Sequence edits in a minibinder for a peptidylprolyl isomerase

The target was a peptidylprolyl isomerase from Alphaproteobacteria.

Target sequence: MVGQMAHGALVQVDVETQEGAFLLAIDEARAPLTARNFLAYVDGGLLDNATVYRIVTLANQPPATEHKIEVIQWGWPAPADKREPPLPPVPHEPTSVTGLRHLDGTLSLARLAPGTGGHGFFICVGDQPELDEGGGRNPDRAGFAAFGKVIAGRDTIQRIFAQAELVEYLEKPIRILRARRRELA

Starting binder sequence: MERRRLTLQFQTEQGVVVIRAKKPGPGISKEDLKVQIAEGNVSEELIEKILDVIEEFLKKVDFDKLSDEEIEELKEKILEKLKEKGLVIDKFYV

Here is the predicted structure of the unmutated complex.
């Protein structure tokens, strides 16, 4: 029974948006640092009135982009008052350590350099293998730290994705009303 | 009627800035450009330098008479100038 225990340990998080709700499964066992960081944002109410602020499509990336991706990016917004994120950045947990790849619906951590992420999260639309460790999306080839996946509300994800604009960052962000751990019945 | 739009996204050392034309049409000036700090804490000083470059290019053209290809060429020239001045960089986010 050893190989089945990881799925039974997943924390579920309900995310309510102005476009509807979606449900996440968070893999604390495989990506403990990244998952705990996300859950700290959830438990602290720090995602209340956050936004989907960036939607990346094949059409709205610079034409010369070598490894185009499709993602919805959301999380702690950088408000106009230039406040710092409330939690520190997270050490990088690559695909080779966690075993978590970037597939359709994968939840992962946005970052510039490895270890600088913490407050921005993205959901893959379709499989995004160039985001895995060794992939070509970033020159460092360290990939991104996947830590969960969408398990319900795919229609909500598609409605959000359909609101992509001419450039990646939204002029009209989509509001996240709240994110909360799901209580088991 | 087709609308002429200017939308530019720049990566800087301080974050990401998106510049949008507020009132497309002849004589676009810096006053008509809406600034969005999309990521990070981009300083007013850096934003002002970026806007100065954009305005310099915009005052040299009749924007309403540009083809779509000429608009893209204008955007490329603006980007090249900003890179030359060290105001923007070629880093990628996810």
């Amino acid at each position: 029974m050893v190989g089945q225990m990881a799925h039974g340990a997943l924390v579920q998080v309900d995310v309510e948006t102005q476009e509807g709700a979606f449900l996440l499964a968070i893999d604390e066992a495989r990506a403990p640092l990244t998952a705990r960081n996300f859950l700290a944002y959830v438990d602290g109410g720090l995602l209340d009135n956050a936004t989907v602020y960036r939607i990346v499509t094949l059409a709205n990336q610079p034409p010369a982009t070598e490894h185009k991706i499709e993602v919805i990016q959301w999380g702690w917004p950088a408000p106009a008052d230039k406040r710092e994120p409330p939690l520190p950045p997270v050490p990088h947990e690559p695909t080779s350590v966690t075993g978590l790849r970037h597939l359709d619906g994968t939840l992962s951590l946005a970052r510039l350099a490895p270890g600088t992420g913490g407050h921005g999260f993205f959901i893959c639309v379709g499989d995004q293998p160039e985001l895995d460790e060794g992939g070509g999306r970033n020159p460092d080839r360290a990939g991104f730290a996947a830590f969960g996946k969408v398990i319900a509300g795919r229609d909500t994800i598609q409605r959000i994705f359909a609101q992509a604009e001419l450039v990646e960052y939204l002029e009209k962000p989509i509001r996240i009303l709240r994110a909360r751990r799901r209580e088991l019945a | 009627m087709e609308r002429r739009r200017l939308t530019l996204q720049f990566q800087t050392e301080q974050g990401v800035v998106v510049i949008r034309a507020k009132k497309p049409g002849p004589g676009i000036s810096k006053e008509d450009l809406k600034v969005q700090i999309a990521e990070g804490n981009v300083s007013e000083e850096l934003i002002e330098k970026i806007l100065d470059v954009i305005e310099e290019f915009l005052k040299k053209v009749d924007f309403d008479k540009l083809s779509d290809e000429e608009i893209e060429e204008l955007k490329e020239k603006i980007l090249e100038k900003l890179k030359e001045k060290g105001l923007v960089i070629d880093k990628f986010y996810v």

All structures and binding outcomes here were computed predictions, and none was measured in an assay.

The edit R20->F was predicted to make the binder far less potent than the parent sequence, at this point the starting design. From the binder's second strand, R20 had formed salt bridges with target E165 and E171 and a hydrogen bond to the backbone of target Y169. Phenylalanine lay against E171 but could supply neither charge nor a hydrogen bond donor. Binder V18 gained contact with Y169, while binder K34 lost its salt bridge to E171. Stripping these polar interactions from an acidic patch probably caused the drop, and arginine was kept.

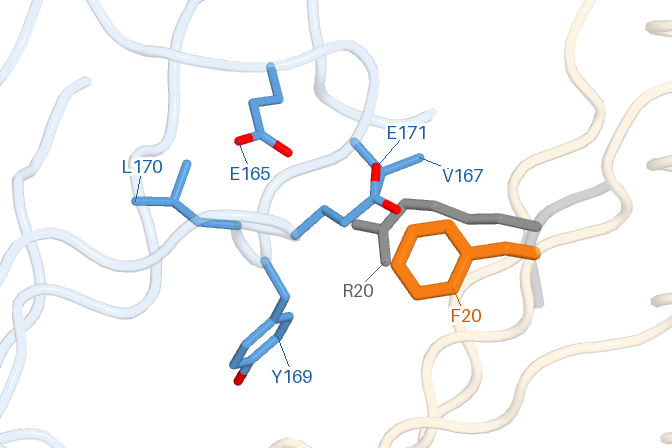
R20->F beside target E165, Y169 and E171, with the old side chain in gray, the new one in orange and target residues in blue. Throughout, dashed lines are the polar contacts of just the one model drawn; the text counts only contacts that most of the models share.

When K91->G was modeled, the complex was about as stable as with the parent sequence. Binder K91, in a loop near the C-terminus, had only grazed target L112, and glycine made no lasting contact. So marginal a touch apparently added little. The parent sequence was unchanged.

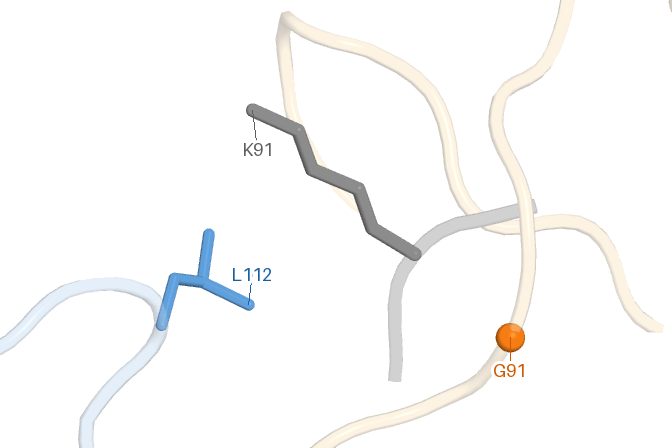
K91->G near target L112.

With I89->K, predicted engagement of the target was comparable to that of the parent sequence. Neither side chain at this binder loop position had steady contact with the target, which may be why a new charge was tolerated. Binder V94 picked up contact with target I69 and lost its backbone hydrogen bond to target R54, with no evident net effect. The edit was not carried forward.

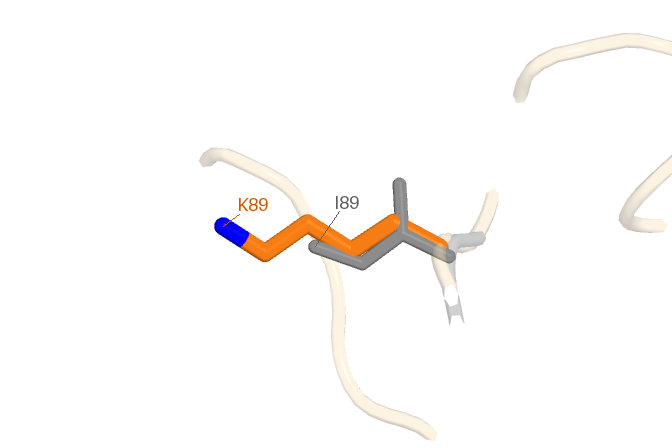
I89->K, with no target residue close enough to be drawn.

The predicted effect of V94->I on binding was neutral. V94, the binder's C-terminal residue, had nestled against target A110, F122, L131 and F144, with its backbone hydrogen-bonded to target R54. The slightly larger isoleucine preserved most of this but exchanged L131 for I69. Trading one hydrophobic neighbor for another seemed to bring no advantage, and valine stayed.

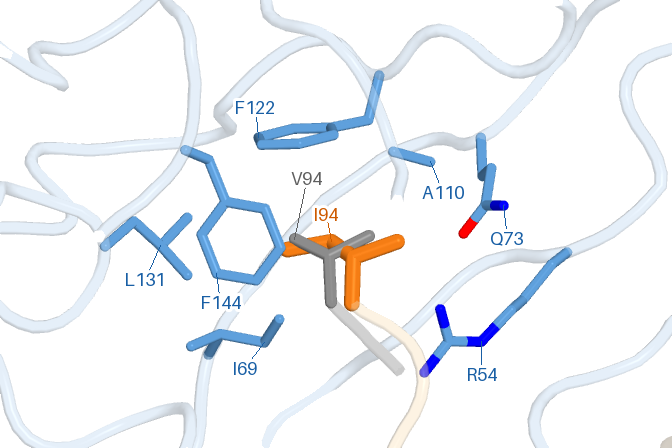
V94->I among target R54, I69, A110, F122, L131 and F144.

R20->E was evaluated for binding, and the prediction was strongly unfavorable. The variant could not be placed on the target with confidence, so its contacts could not be interpreted. Chemistry suggested a reason: glutamate put a negative charge where binder R20 had paired with target E165 and E171, and it could not donate a hydrogen bond to the Y169 backbone. As with phenylalanine, arginine's polar interactions were forfeited, here probably with repulsion added. The edit was discarded.

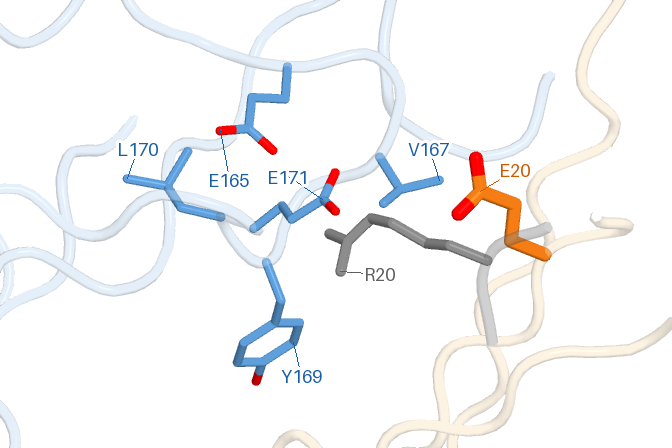
R20->E beside target E165, Y169 and E171.

V94->Y was predicted to leave the binder about as potent as the parent sequence. Tyrosine retained the backbone hydrogen bond to target R54 and the contact with F144, but it rested against R54 and L112 in place of A110, F122 and L131. The large ring thus found different neighbors, which may have compensated for those it gave up. Valine again remained.

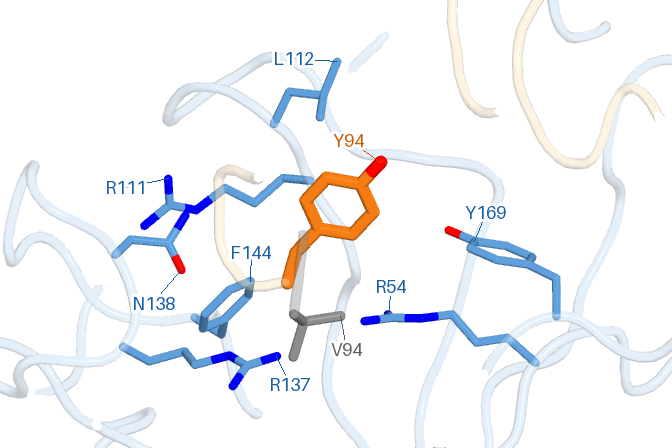
V94->Y near target R54, L112 and F144.

When V94->P was modeled, the complex was stabilized. Like valine, proline touched target F122, L131 and F144, and it exchanged A110 for I69. Its backbone now hydrogen-bonded to target R137 as well as R54. Binder F92 also came against R137, and binder Q9 gained packing and a hydrogen bond with target E168. Isoleucine had reached I69 without benefit, so that contact alone was an unlikely explanation. More plausibly, proline's ring restricted the backbone and held the end of the chain where both arginines could reach it. This variant became the parent sequence.

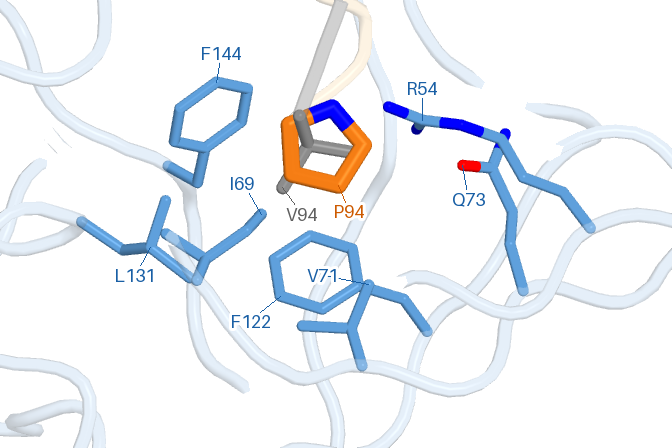
V94->P among target R54, I69, F122, L131 and F144.

With T7->A, predicted engagement improved over the parent sequence. Binder position 7, on the first strand, lay against target V167 both before and after the edit. Binder Q9 gained contact with V167, while binder E39 lost a hydrogen bond to target Q73. A small side chain without a hydroxyl may have let the strand settle more comfortably against the nonpolar valine, although the contacts did not establish this. A7 joined P94 in the parent sequence.

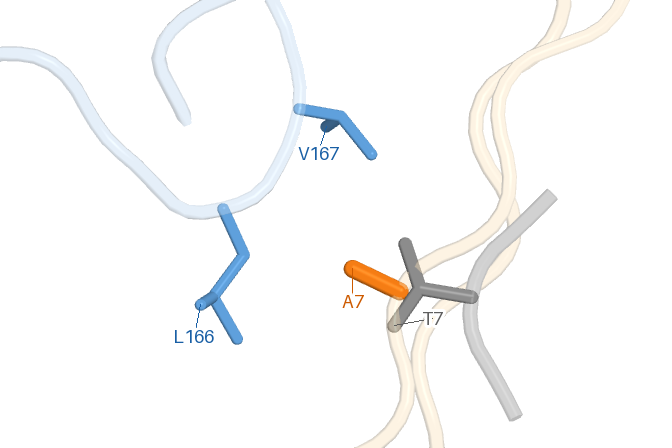
T7->A beside target L166 and V167.

The computed effect of Y93->D on binding was neutral. Binder Y93, next to the terminal proline, had leaned on target L112 and made a hydrogen bond with target R111, backbone to backbone. Aspartate kept the L112 contact but not that bond. Binder K91 also left L112, while binder N41 gained a hydrogen bond to the backbone of target K82. The aromatic ring appeared dispensable, but its replacement offered no gain and was not adopted.

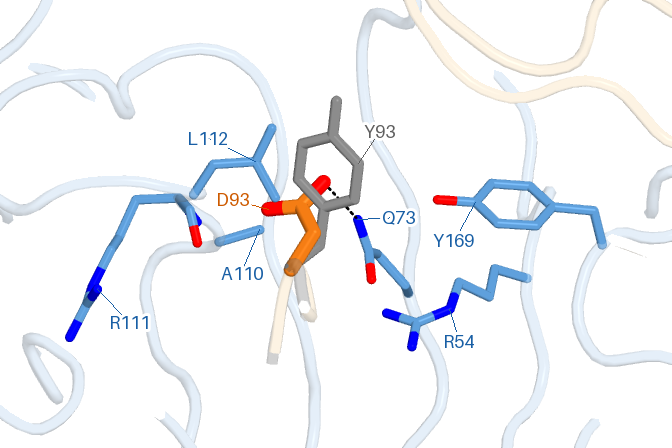
Y93->D near target R111 and L112.

E72->V was assessed for binding, and the prediction was neutral. Binder E72, on the second helix, had only brushed target P63, whereas valine packed against it. A nonpolar side chain is a reasonable partner for proline, but this small contact seemed too peripheral to matter. The parent sequence kept its glutamate.

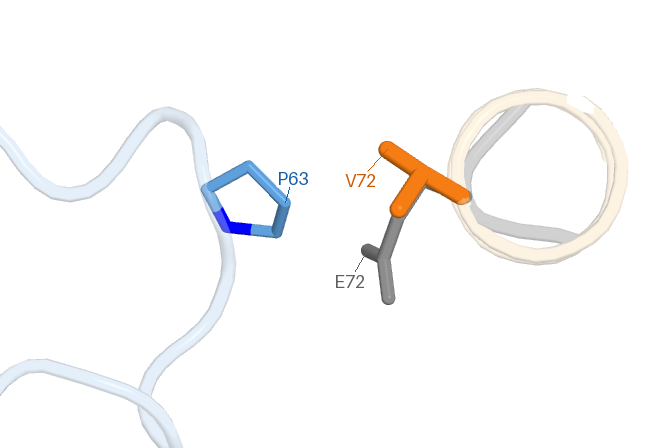
E72->V beside target P63.

E76->S was expected to leave the binder's potency about level with that of the parent sequence. This position lay a turn further along the same binder helix, and neither glutamate nor serine held any steady contact with the target. Removing the charge presumably disturbed nothing the interface relied on. The edit was not retained.

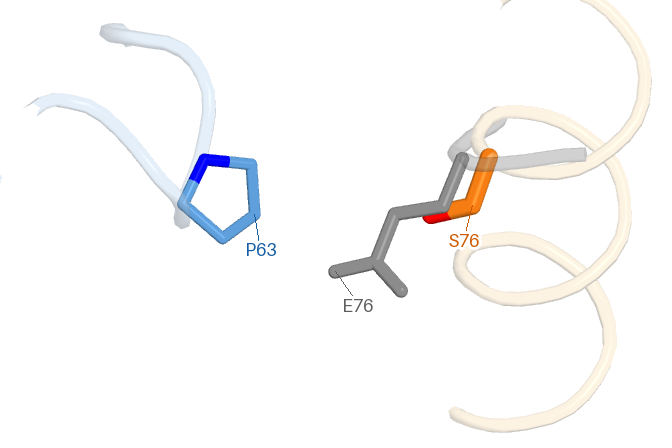
E76->S with target P63 nearby.

When Q36->E was modeled, the stability of the complex was essentially unaffected. Binder Q36, on the third strand, had hydrogen-bonded to the backbone of target L170, whereas glutamate made no stable contact. Binder K34 lost its salt bridge to target E171, and binder N41 lost contact with target K82. In exchange, binder K91 reached target P139 and binder P94 reached target V71. Either the gains offset the losses or the lost contacts had contributed little. Glutamine stayed.

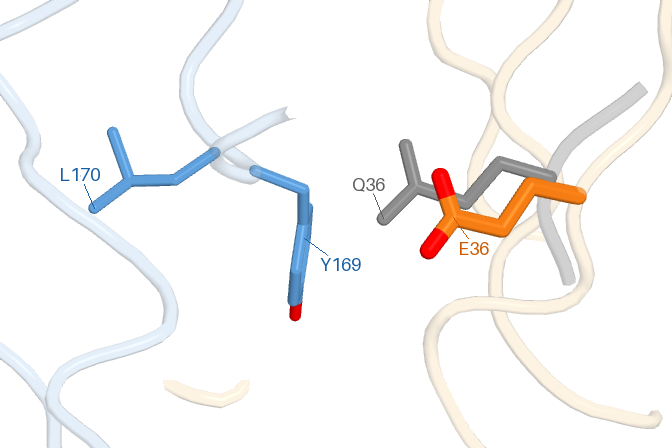
Q36->E near target Y169 and L170.

With R20->F, now made in the parent sequence carrying A7 and P94, predicted engagement was reduced. Arginine's salt bridges to target E165 and E171 and its hydrogen bond to the Y169 backbone disappeared, and phenylalanine only skimmed E171. Binder K34 again lost its salt bridge, while binder A7 gained contact with target L166. The penalty was plain, though smaller than in the starting design. The K34 bridge had also vanished with Q36->E at no clear cost, which pointed to arginine's own interactions as the important loss. R20 was kept.

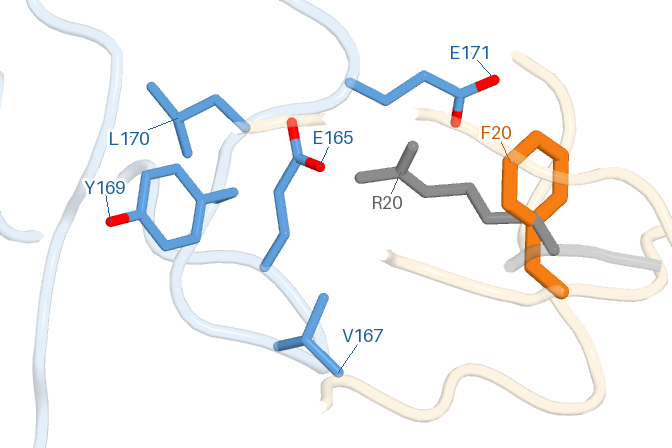
R20->F in the binder carrying A7 and P94, beside target E165, Y169 and E171.

The predicted effect of Q9->R on binding was negative. From the binder's first strand, Q9 had lain along target V167, E168 and Y169, hydrogen-bonding to E168 and to the backbone of both E168 and Y169. Arginine formed a salt bridge with E168 and still touched Y169, as binder V18 now did too, but the backbone bonds and the V167 contact were gone. Glutamine's amide can both donate and accept hydrogen bonds, and that fit to the target backbone was apparently worth more than a new charge pair. The edit was rejected.

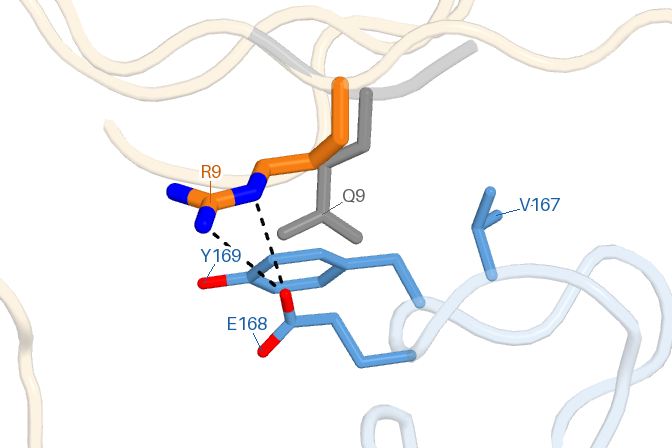
Q9->R beside target V167, E168 and Y169.

E39->L was evaluated for binding, and the prediction was unfavorable. Binder E39, on the third strand, had both packed against target Y169 and hydrogen-bonded to it. Leucine could not form that bond and made only glancing contact with target Y53, P79 and Y169. A hydrophobic side chain might seem a natural match for tyrosine, but here it probably fitted too loosely to repay the lost polar interaction. Glutamate remained.

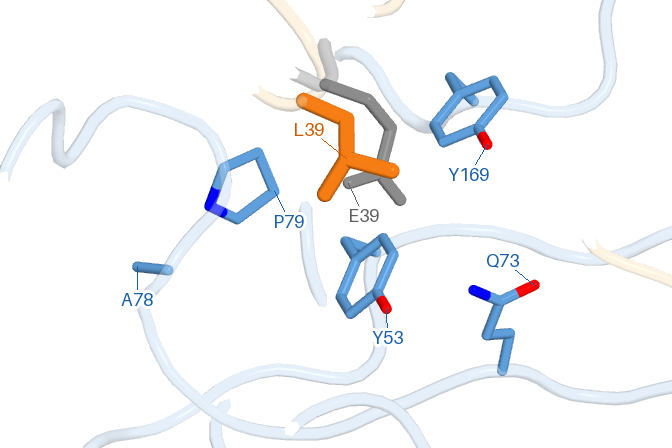
E39->L among target Y53, P79 and Y169.

Q11->M was predicted to leave the binder roughly as potent as the parent sequence. Binder Q11, on the first strand, had been at the very edge of contact with target L112. Methionine packed against that leucine, while binder N41 lost contact with target K82. As at binder position 72, an added nonpolar contact brought no clear benefit, and the edit was not carried forward.

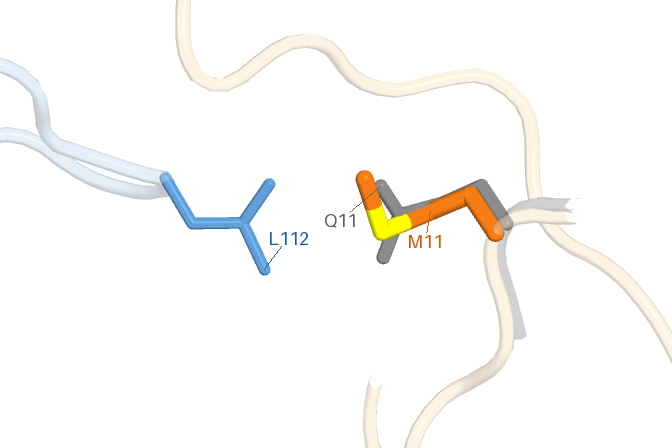
Q11->M beside target L112.

The best design overall therefore carried T7->A + V94->P. It was predicted to bind far better than the starting design, and its interface was modeled with confidence.

Final binder sequence: MERRRLALQFQTEQGVVVIRAKKPGPGISKEDLKVQIAEGNVSEELIEKILDVIEEFLKKVDFDKLSDEEIEELKEKILEKLKEKGLVIDKFYP

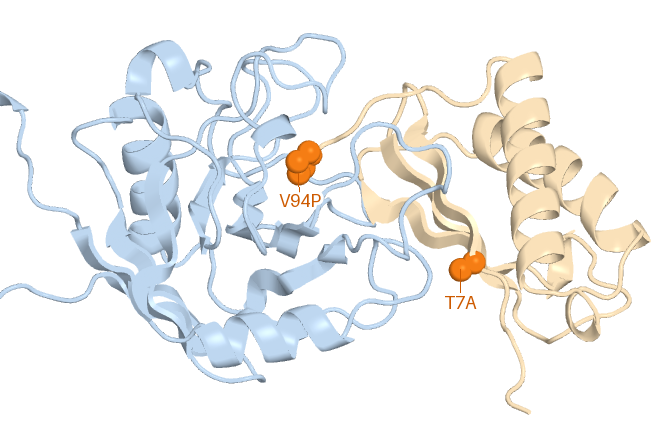
The whole final complex, with the target in pale blue, the binder in pale orange and the side chains changed by T7->A + V94->P as orange spheres.

The predictions favored a binder that held two regions of this target. Along the target loop from E165 to E171, they favored arginine at binder position 20 to pair with the glutamates, glutamine at 9 to hydrogen-bond to the backbone, glutamate at 39 to engage Y169, and a small alanine at 7 against V167. Binder V16 and A38 also lay against Y169, though neither was varied. At the hydrophobic pocket lined by target I69, F122, L131 and F144, they favored proline at binder position 94, with its backbone bonded to target R54 and R137.

The substitutions tried at binder positions 11, 36, 72, 76, 89, 91 and 93 made little predicted difference, as did larger side chains in place of valine at 94. The changes to avoid, according to the predictions, were those that broke up well-matched polar contacts with the E165 to E171 loop: an aromatic or acidic residue at binder position 20, arginine at 9 despite its salt bridge, and leucine at 39.